Side-chain swaps in a minibinder against PilT

The target is the bacterial twitching motility protein PilT.

Target sequence: MSGKVFLDANILVYAHDRDAVDKHLIALEIVRDLWEKRSGVLSNQILQELYVGVTKKILKPIARSEAREIIRTYACWSIREITPMSIIRASEIEEKHKISFWDALVIIAAYEAKCEKILTEDLNSGQVIEGVLIENPFKKTKG

Starting binder: DEADAPLTSEETRAFQRFLRFLRRHGLDPSEFAAAAGNPRSVRRYIGAYLFFRRDIAEEARRR

Structure prediction before any mutation:
């Protein structure tokens, strides 16, 4: 195994946002499972987005001290650093695949960490970009 | 199996924060501390701490 899974920021924000209802429950279970299996990967960009999301964007913002404890705890995971080379490669992916620069950064971080898939709400579920499978965990609400 | 990999120093520190949090709120950490030799259990408890820390504190106050 070692099927590493990269999480986009919106999945993490849902996991910490009880007002997101069904998406909260799905995301929470995903994160708990990855925690137990030690298979979750993030980047420093995702942690920055998580902080802003939970302190400023969700309906009931989390206090900064609590958000710091959340970030401190995610330090247990594999955290990919975004470097100048990551940015250059993301720009090439943005151009090649006609996706946003920010989505391209997610793909490059996942690729460099050798993740088999990315969990995200934003791209087409089931597509493969640069060998990384894109999966929207919320699209399979009907069996 | 990655789930059974030895704890990292980050994981050890997070688990110690969990145990201290329990004591601070008057809860007995013994059953959780006994699991320290099982990395899979420790990772589960760190996850529970991450998501349920405020609920745990609230429950302790409702005696």
């Amino acid at each position: 195994m070692s099927g590493k899974v990269f999480l986009d920021a919106n999945i993490l924000v849902y996991a910490h946002d009880r007002d997101a209802v069904d998406k909260h429950l799905i995301a929470l279970e995903i994160v708990r499972d990855l925690w137990e299996k030690r298979s979750g990967v993030l980047s420093n960009q995702i942690l920055q987005e998580l902080y802003v999301g939970v302190t400023k964007k969700i309906l009931k913002p989390i206090a900064r001290s609590e958000a710091r404890e959340i970030i401190r705890t995610y330090a247990c995971w594999s955290i990919r650093e975004i470097t100048p080379m990551s940015i250059i490669r993301a720009s090439e992916i943005e151009e090649k695949h006609k996706i946003s620069f920010w989505d391209a950064l997610v793909i490059i971080a996942a690729y460099e960490a050798k993740c088999e898939k990315i969990l995200t709400e934003d791209l087409n579920s089931g597509q493969v970009i640069e060998g990384v499978l894109i999966e929207n965990p919320f699209k399979k609400t009907k069996g | 199996d990655e789930a059974d990999a030895p704890l990292t120093s980050e994981e050890t520190r997070a688990f110690q924060r969990f145990l201290r949090f329990l004591r601070r709120h008057g809860l007995d950490p013994s059953e959780f501390a006994a699991a320290a030799g099982n990395p899979r259990s420790v990772r589960r408890y760190i996850g529970a701490y991450l998501f349920f820390r405020r609920d745990i504190a609230e429950e302790a106050r409702r005696r």

All structures and binding effects described here come from computer prediction, not from laboratory measurement.

1. Does S41A make this binder a better binder? Prediction: No, it's about the same as the reference, meaning the best design so far, here the starting one. Neither serine nor alanine at this position in the binder's third helix makes steady contact with the target. Binder R54 loses its contact with target E66, at no apparent cost. The swap is not kept.

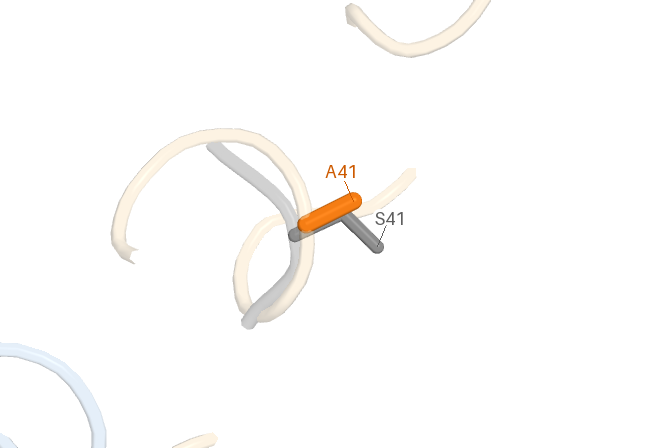
S41A, with the old side chain in gray and the new one in orange; target residues, blue in these close-ups, are too distant to appear. Dashes in these pictures mark polar contacts in a single prediction; some don't hold up in repeat predictions, and the text doesn't count them.

2. How would you characterise the impact of E10P on the bound state? Prediction: The bound state is essentially unaltered. In the binder's first helix, E10 rests against target A75 and C76. Proline keeps only the C76 contact, and binder R54 again leaves target E66. The glutamate seems dispensable, and the reference stands.

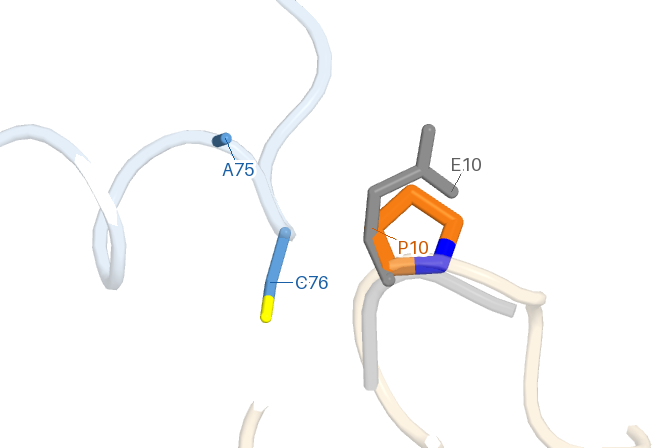
E10P beside target A75 and C76.

3. Characterise the binding outcome of F51N. Prediction: Severely impaired binding. F51, in the third helix, lies against target A15, H16, L28, V31 and R32, a largely nonpolar patch. The mutant cannot be placed on the target with confidence, so its contacts are unknown. A small polar amide is probably a poor substitute on so greasy a surface. The swap is dropped.

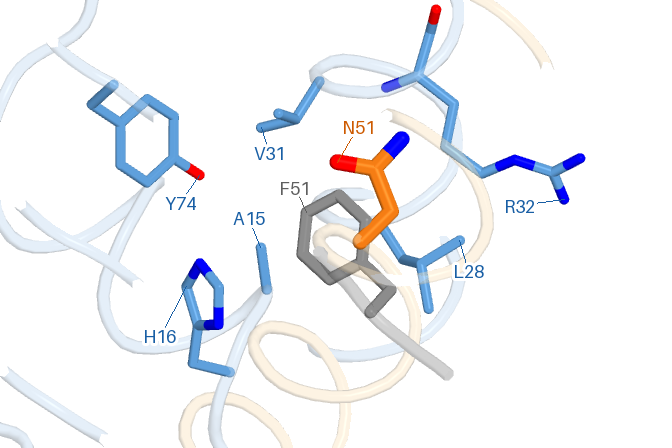
F51N laid onto the earlier design's pose, with target A15, H16, L28, V31, R32 and Y74.

4. Will the target be bound less tightly after E2R? Prediction: No, about equally tightly. E2, in the binder's opening loop, forms a salt bridge with target R38. Arginine gives that up and hydrogen-bonds to the backbone of target S2. Either the new bond compensates or the bridge contributes little. The reference is unchanged.

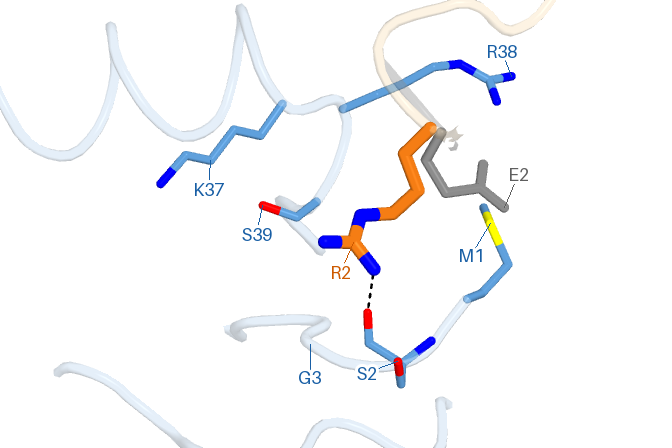
E2R near target M1, S2, G3, K37, R38 and S39.

5. Does L50P make this binder a better binder? Prediction: No, a worse one. L50, in the third helix, nestles among target H16, W35, I70, T73 and Y74. The mutant's position on the target is uncertain. Proline offers less nonpolar reach and cannot donate a helical backbone hydrogen bond, so it may harm both the fit and the helix. Leucine stays.

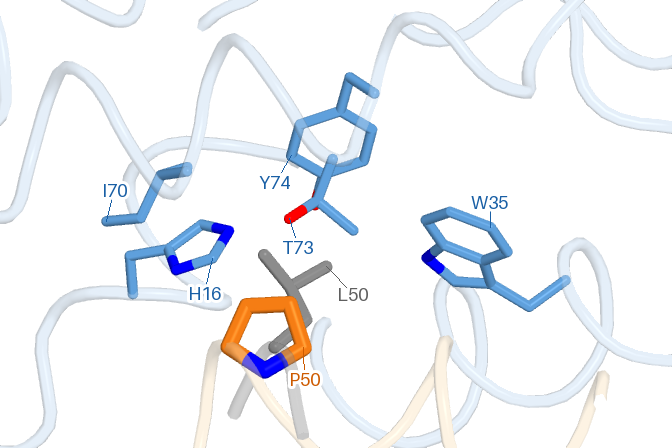
L50P with target H16, W35, I70, T73 and Y74.

6. How would you characterise the impact of R40P on the bound state? Prediction: The bound state is much as before. R40, early in the third helix, leans on target E36, whereas proline has no lasting target contact. That contact appears expendable, and proline is generally easier to accommodate near the start of a helix. The swap is not adopted.

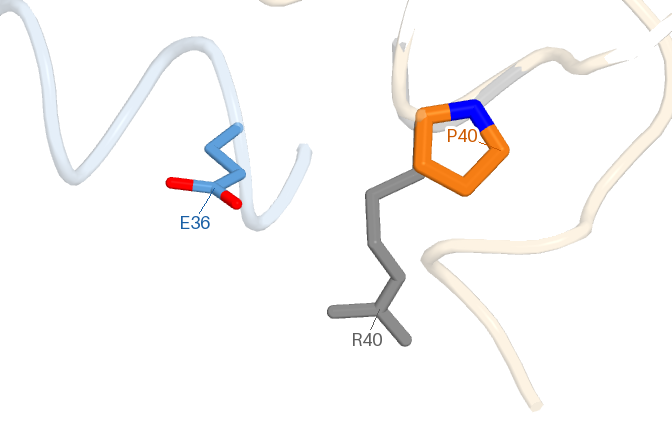
R40P beside target E36.

7. Characterise the binding outcome of L50G. Prediction: Impaired binding. Glycine only grazes target H16, I70 and T73, and loses leucine's contacts with W35 and Y74. Binder F51 picks up target W35 but lets go of R32, and binder Y49 loses its hydrogen bond to target E69. An emptied hydrophobic pocket and a more flexible helix are the likely costs. Leucine again stays.

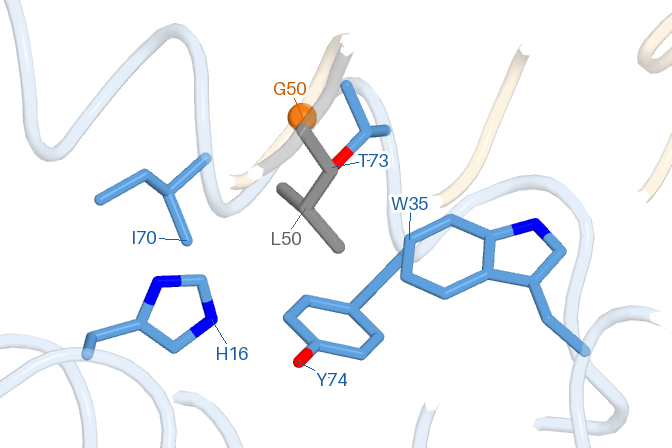
L50G with target H16, W35, I70, T73 and Y74.

8. Will the target be bound less tightly after R53N and R54N together? Prediction: Yes, less tightly. In the third helix, R53 forms a salt bridge with target E66 and lies along E69, while R54 also touches E66. The shorter, neutral asparagines scarcely reach E66. Losing positive charge beside this acidic patch plausibly hurts, though the effects of the swaps cannot be separated. Neither is kept.

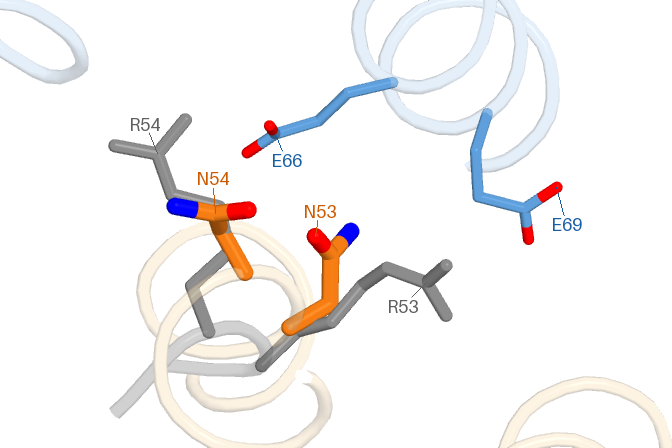
R53N and R54N facing target E66 and E69.

9. Does E11I make this binder a better binder? Prediction: No, it makes a worse one. E11, in the first helix, forms a salt bridge with target R38 and sits against C76. No reliable bound arrangement emerges for the mutant. Isoleucine cannot pair with arginine, so this bridge may matter more than the one from the binder's loop. Glutamate is retained.

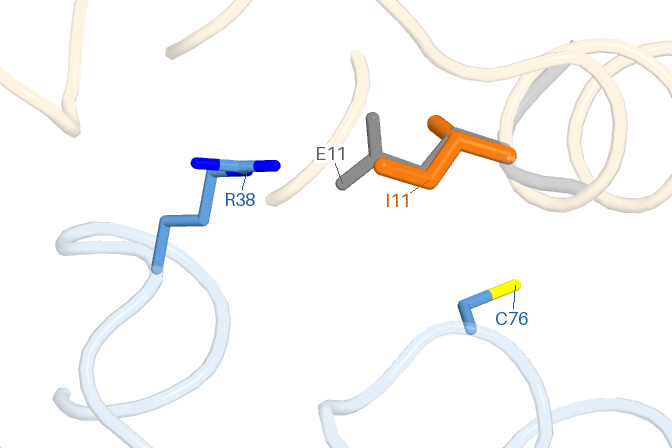
E11I beside target R38 and C76.

10. How would you characterise the impact of F51L on the bound state? Prediction: The bound state is stabilised. Leucine keeps target V31 and R32 but gives up the ring's contacts with A15, H16 and L28. Meanwhile, binder R54 gains a hydrogen bond to the backbone of target H16 and a contact with I62, and binder E58 forms a salt bridge with target R18. A smaller side chain that is still nonpolar may let this stretch of helix settle more favorably. This mutant becomes the reference.

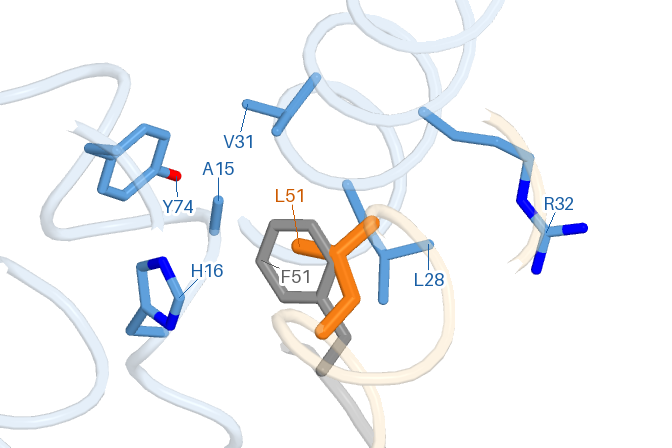
F51L with target A15, H16, L28, V31, R32 and Y74.

11. Characterise the binding outcome of E2P. Prediction: Essentially unchanged binding. Proline in the opening loop only brushes target K37 and R38, and the glutamate's salt bridge to R38 disappears. Together with E2R, this suggests that the bridge is optional. The swap is not carried forward.

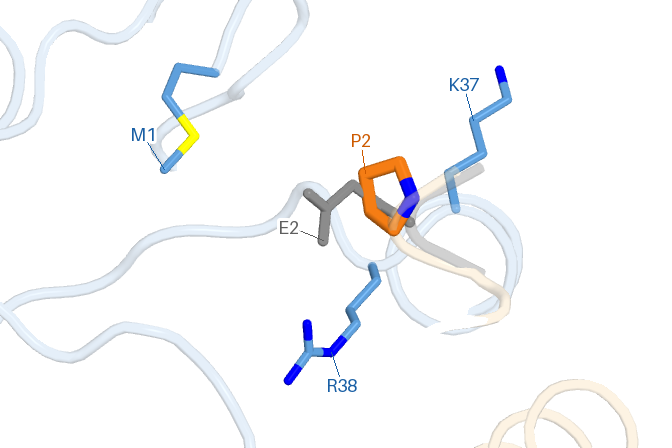
E2P near target M1, K37 and R38.

12. Will the target be bound less tightly after R54M? Prediction: No, about as tightly. R54 hydrogen-bonds to the backbone of target H16 and touches I62 and E66, but lies close to the similarly charged R18. Methionine keeps only the E66 contact, and the bridge from binder E58 to target R18 goes too. Relief from repulsion may offset these losses. The reference stands.

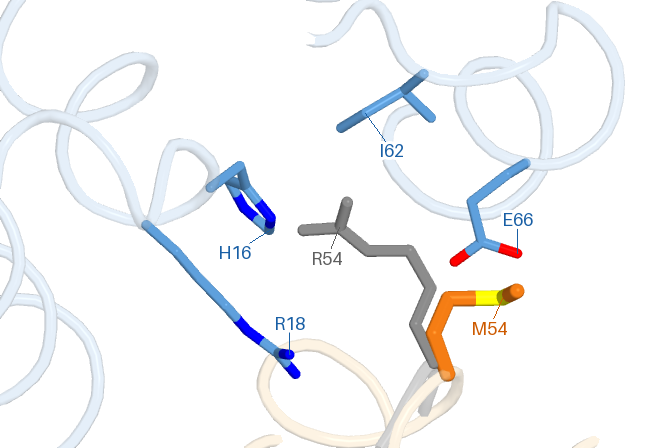
R54M with target H16, R18, I62 and E66.

13. Do R43K and R54E together make this binder a better binder? Prediction: No, a much worse one. At position 43 in the third helix, lysine stays near positive target R38 but loses arginine's snug contact with it. E54 loses R54's contacts and brings negative charge close to target E66, while binder E58 no longer bridges to target R18. Since neutral methionine is tolerated at 54, repulsion from E66 is a plausible cause, but neither swap is tested alone. Both are dropped.

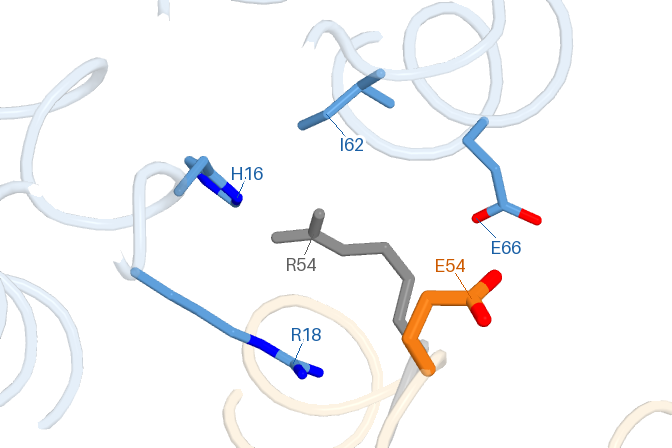
R54E with target H16, R18, I62 and E66.

14. How would you characterise the impact of R43L on the bound state? Prediction: The bound state is stabilised. R43 presses against target R38 despite their matching charges. Leucine lies against both E36 and R38 without that repulsion. In the binder's loop, E2 trades its salt bridge with R38 for close contact and a backbone hydrogen bond, and A5 gains a backbone hydrogen bond to R38 too. Removing the charge may help the loop settle there. This mutant is the new reference.

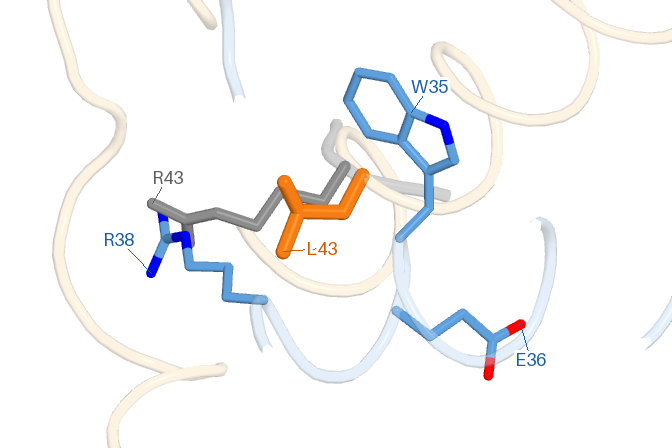
R43L with target W35, E36 and R38.

15. Characterise the binding outcome of A3G. Prediction: Binding is about unchanged. Alanine and glycine alike only skim target E36, K37 and R38 from the opening loop. Binder D1 gains contact with target K37 and binder R40 with target E36, while binder E2 sits less closely against target R38. The methyl group seems to add little, and the swap is not kept.

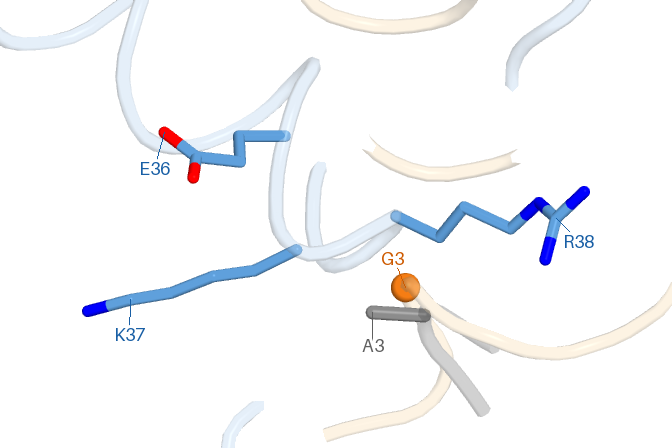
A3G near target E36, K37 and R38.

16. Will the target be bound less tightly after A5E? Prediction: No, roughly as tightly. Both residues make a backbone hydrogen bond from the loop to target R38, which needs no particular side chain. The added glutamate finds no salt bridge, and binder E2 loses its close fit against R38. The reference remains.

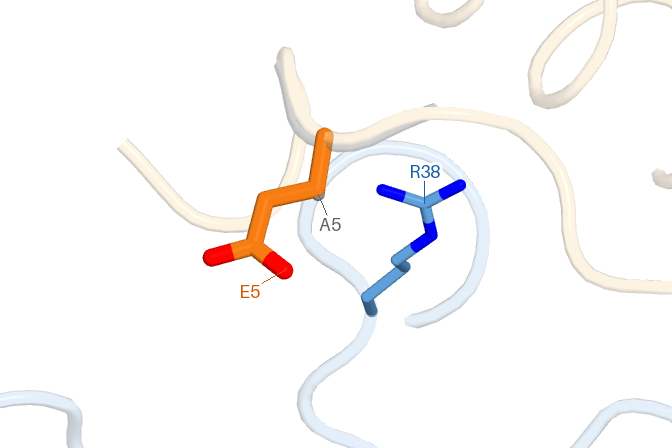
A5E beside target R38.

17. Do E10L and L50V together make this binder a better binder? Prediction: Yes, they do. L10 keeps the glutamate's contact with target C76 but not A75. V50 keeps target W35, I70, T73 and Y74 and releases H16, while binder R44 fits less closely against target E36. Valine apparently still fills the pocket well enough, and leucine may suit C76. The contacts do not explain the gain, however, and neither swap can be credited alone. Both enter the reference.

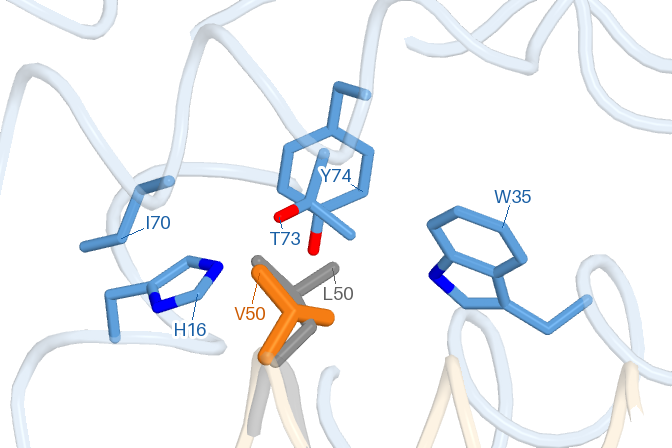
L50V with target H16, W35, I70, T73 and Y74.

18. How would you characterise the impact of L43R on the bound state? Prediction: The bound state is about as stable as before. Restoring arginine loses the contact with target E36 and returns positive charge beside R38. Binder E2, A5 and P6 lose their backbone hydrogen bonds to R38, but E2 regains its salt bridge and A5 rests against R38. These may balance, so leucine's earlier advantage seems to depend on the surrounding sequence. L43 stays.

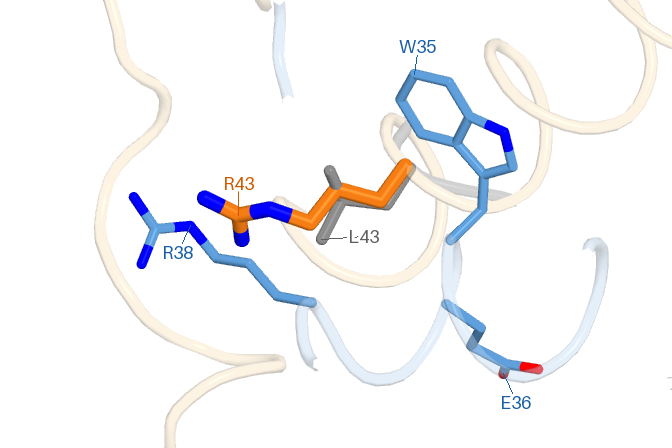
L43R with target W35, E36 and R38.

19. Characterise the binding outcome of A3G in the current reference. Prediction: Practically unchanged binding. Here the loop's A3 sits against target K37, whereas glycine makes only glancing contact with E36, K37 and R38. Even this closer alanine contact appears to count for little. The swap is not adopted.

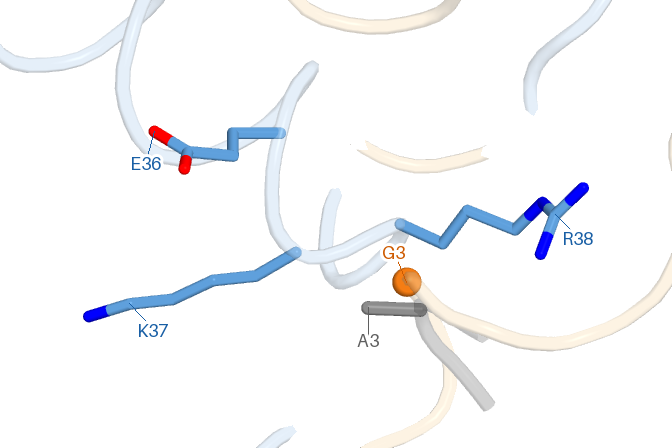
A3G beside target E36, K37 and R38.

The best design overall is mutant 17, carrying E10L, R43L, L50V and F51L. It is predicted to bind far better than the starting design, with a confidently modelled interface.

Final binder: DEADAPLTSLETRAFQRFLRFLRRHGLDPSEFAAAAGNPRSVLRYIGAYVLFRRDIAEEARRR

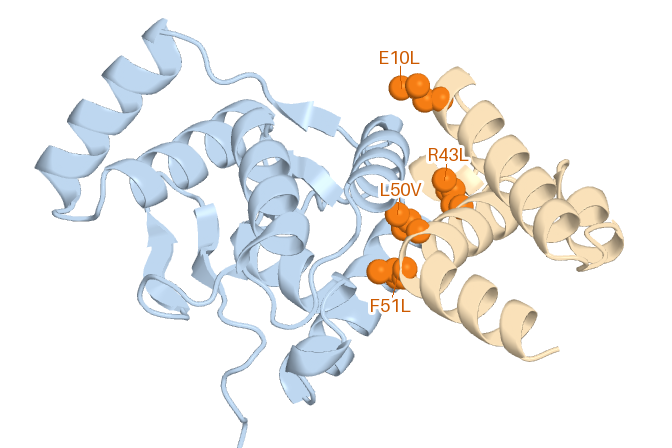
The final complex, with the target in pale blue, the binder in pale orange and the side chains that differ from the start as orange spheres.

What does this target want from a binder? The predictions favor a nonpolar center on the binder's third helix. Position 50 needs a hydrophobic side chain, valine or leucine, against target W35, I70, T73 and Y74. At position 51, facing target L28, V31 and R32, leucine is preferred to phenylalanine. Binder I46 and F52 extend this surface in the final model, though neither is varied.

Around that center, the predictions favor complementary charges: binder E11 with target R38, and probably binder R53 with target E66. Position 54 accepts arginine or methionine, and leucine at 43 helps in one background while matching arginine in another. The final model also pairs binder R17 and Y49 with target E69, binder R44 with target E36, and binder D55 and E58 with target R18, all untested by direct swaps. Binder positions 2, 3, 5, 40 and 41 tolerate the changes tried.

The predictions argue against proline or glycine at 50, asparagine at 51, isoleucine at 11, and shortening both R53 and R54 to asparagine. They also suggest avoiding negative charge at 54 beside target E66, although that evidence comes from a double swap.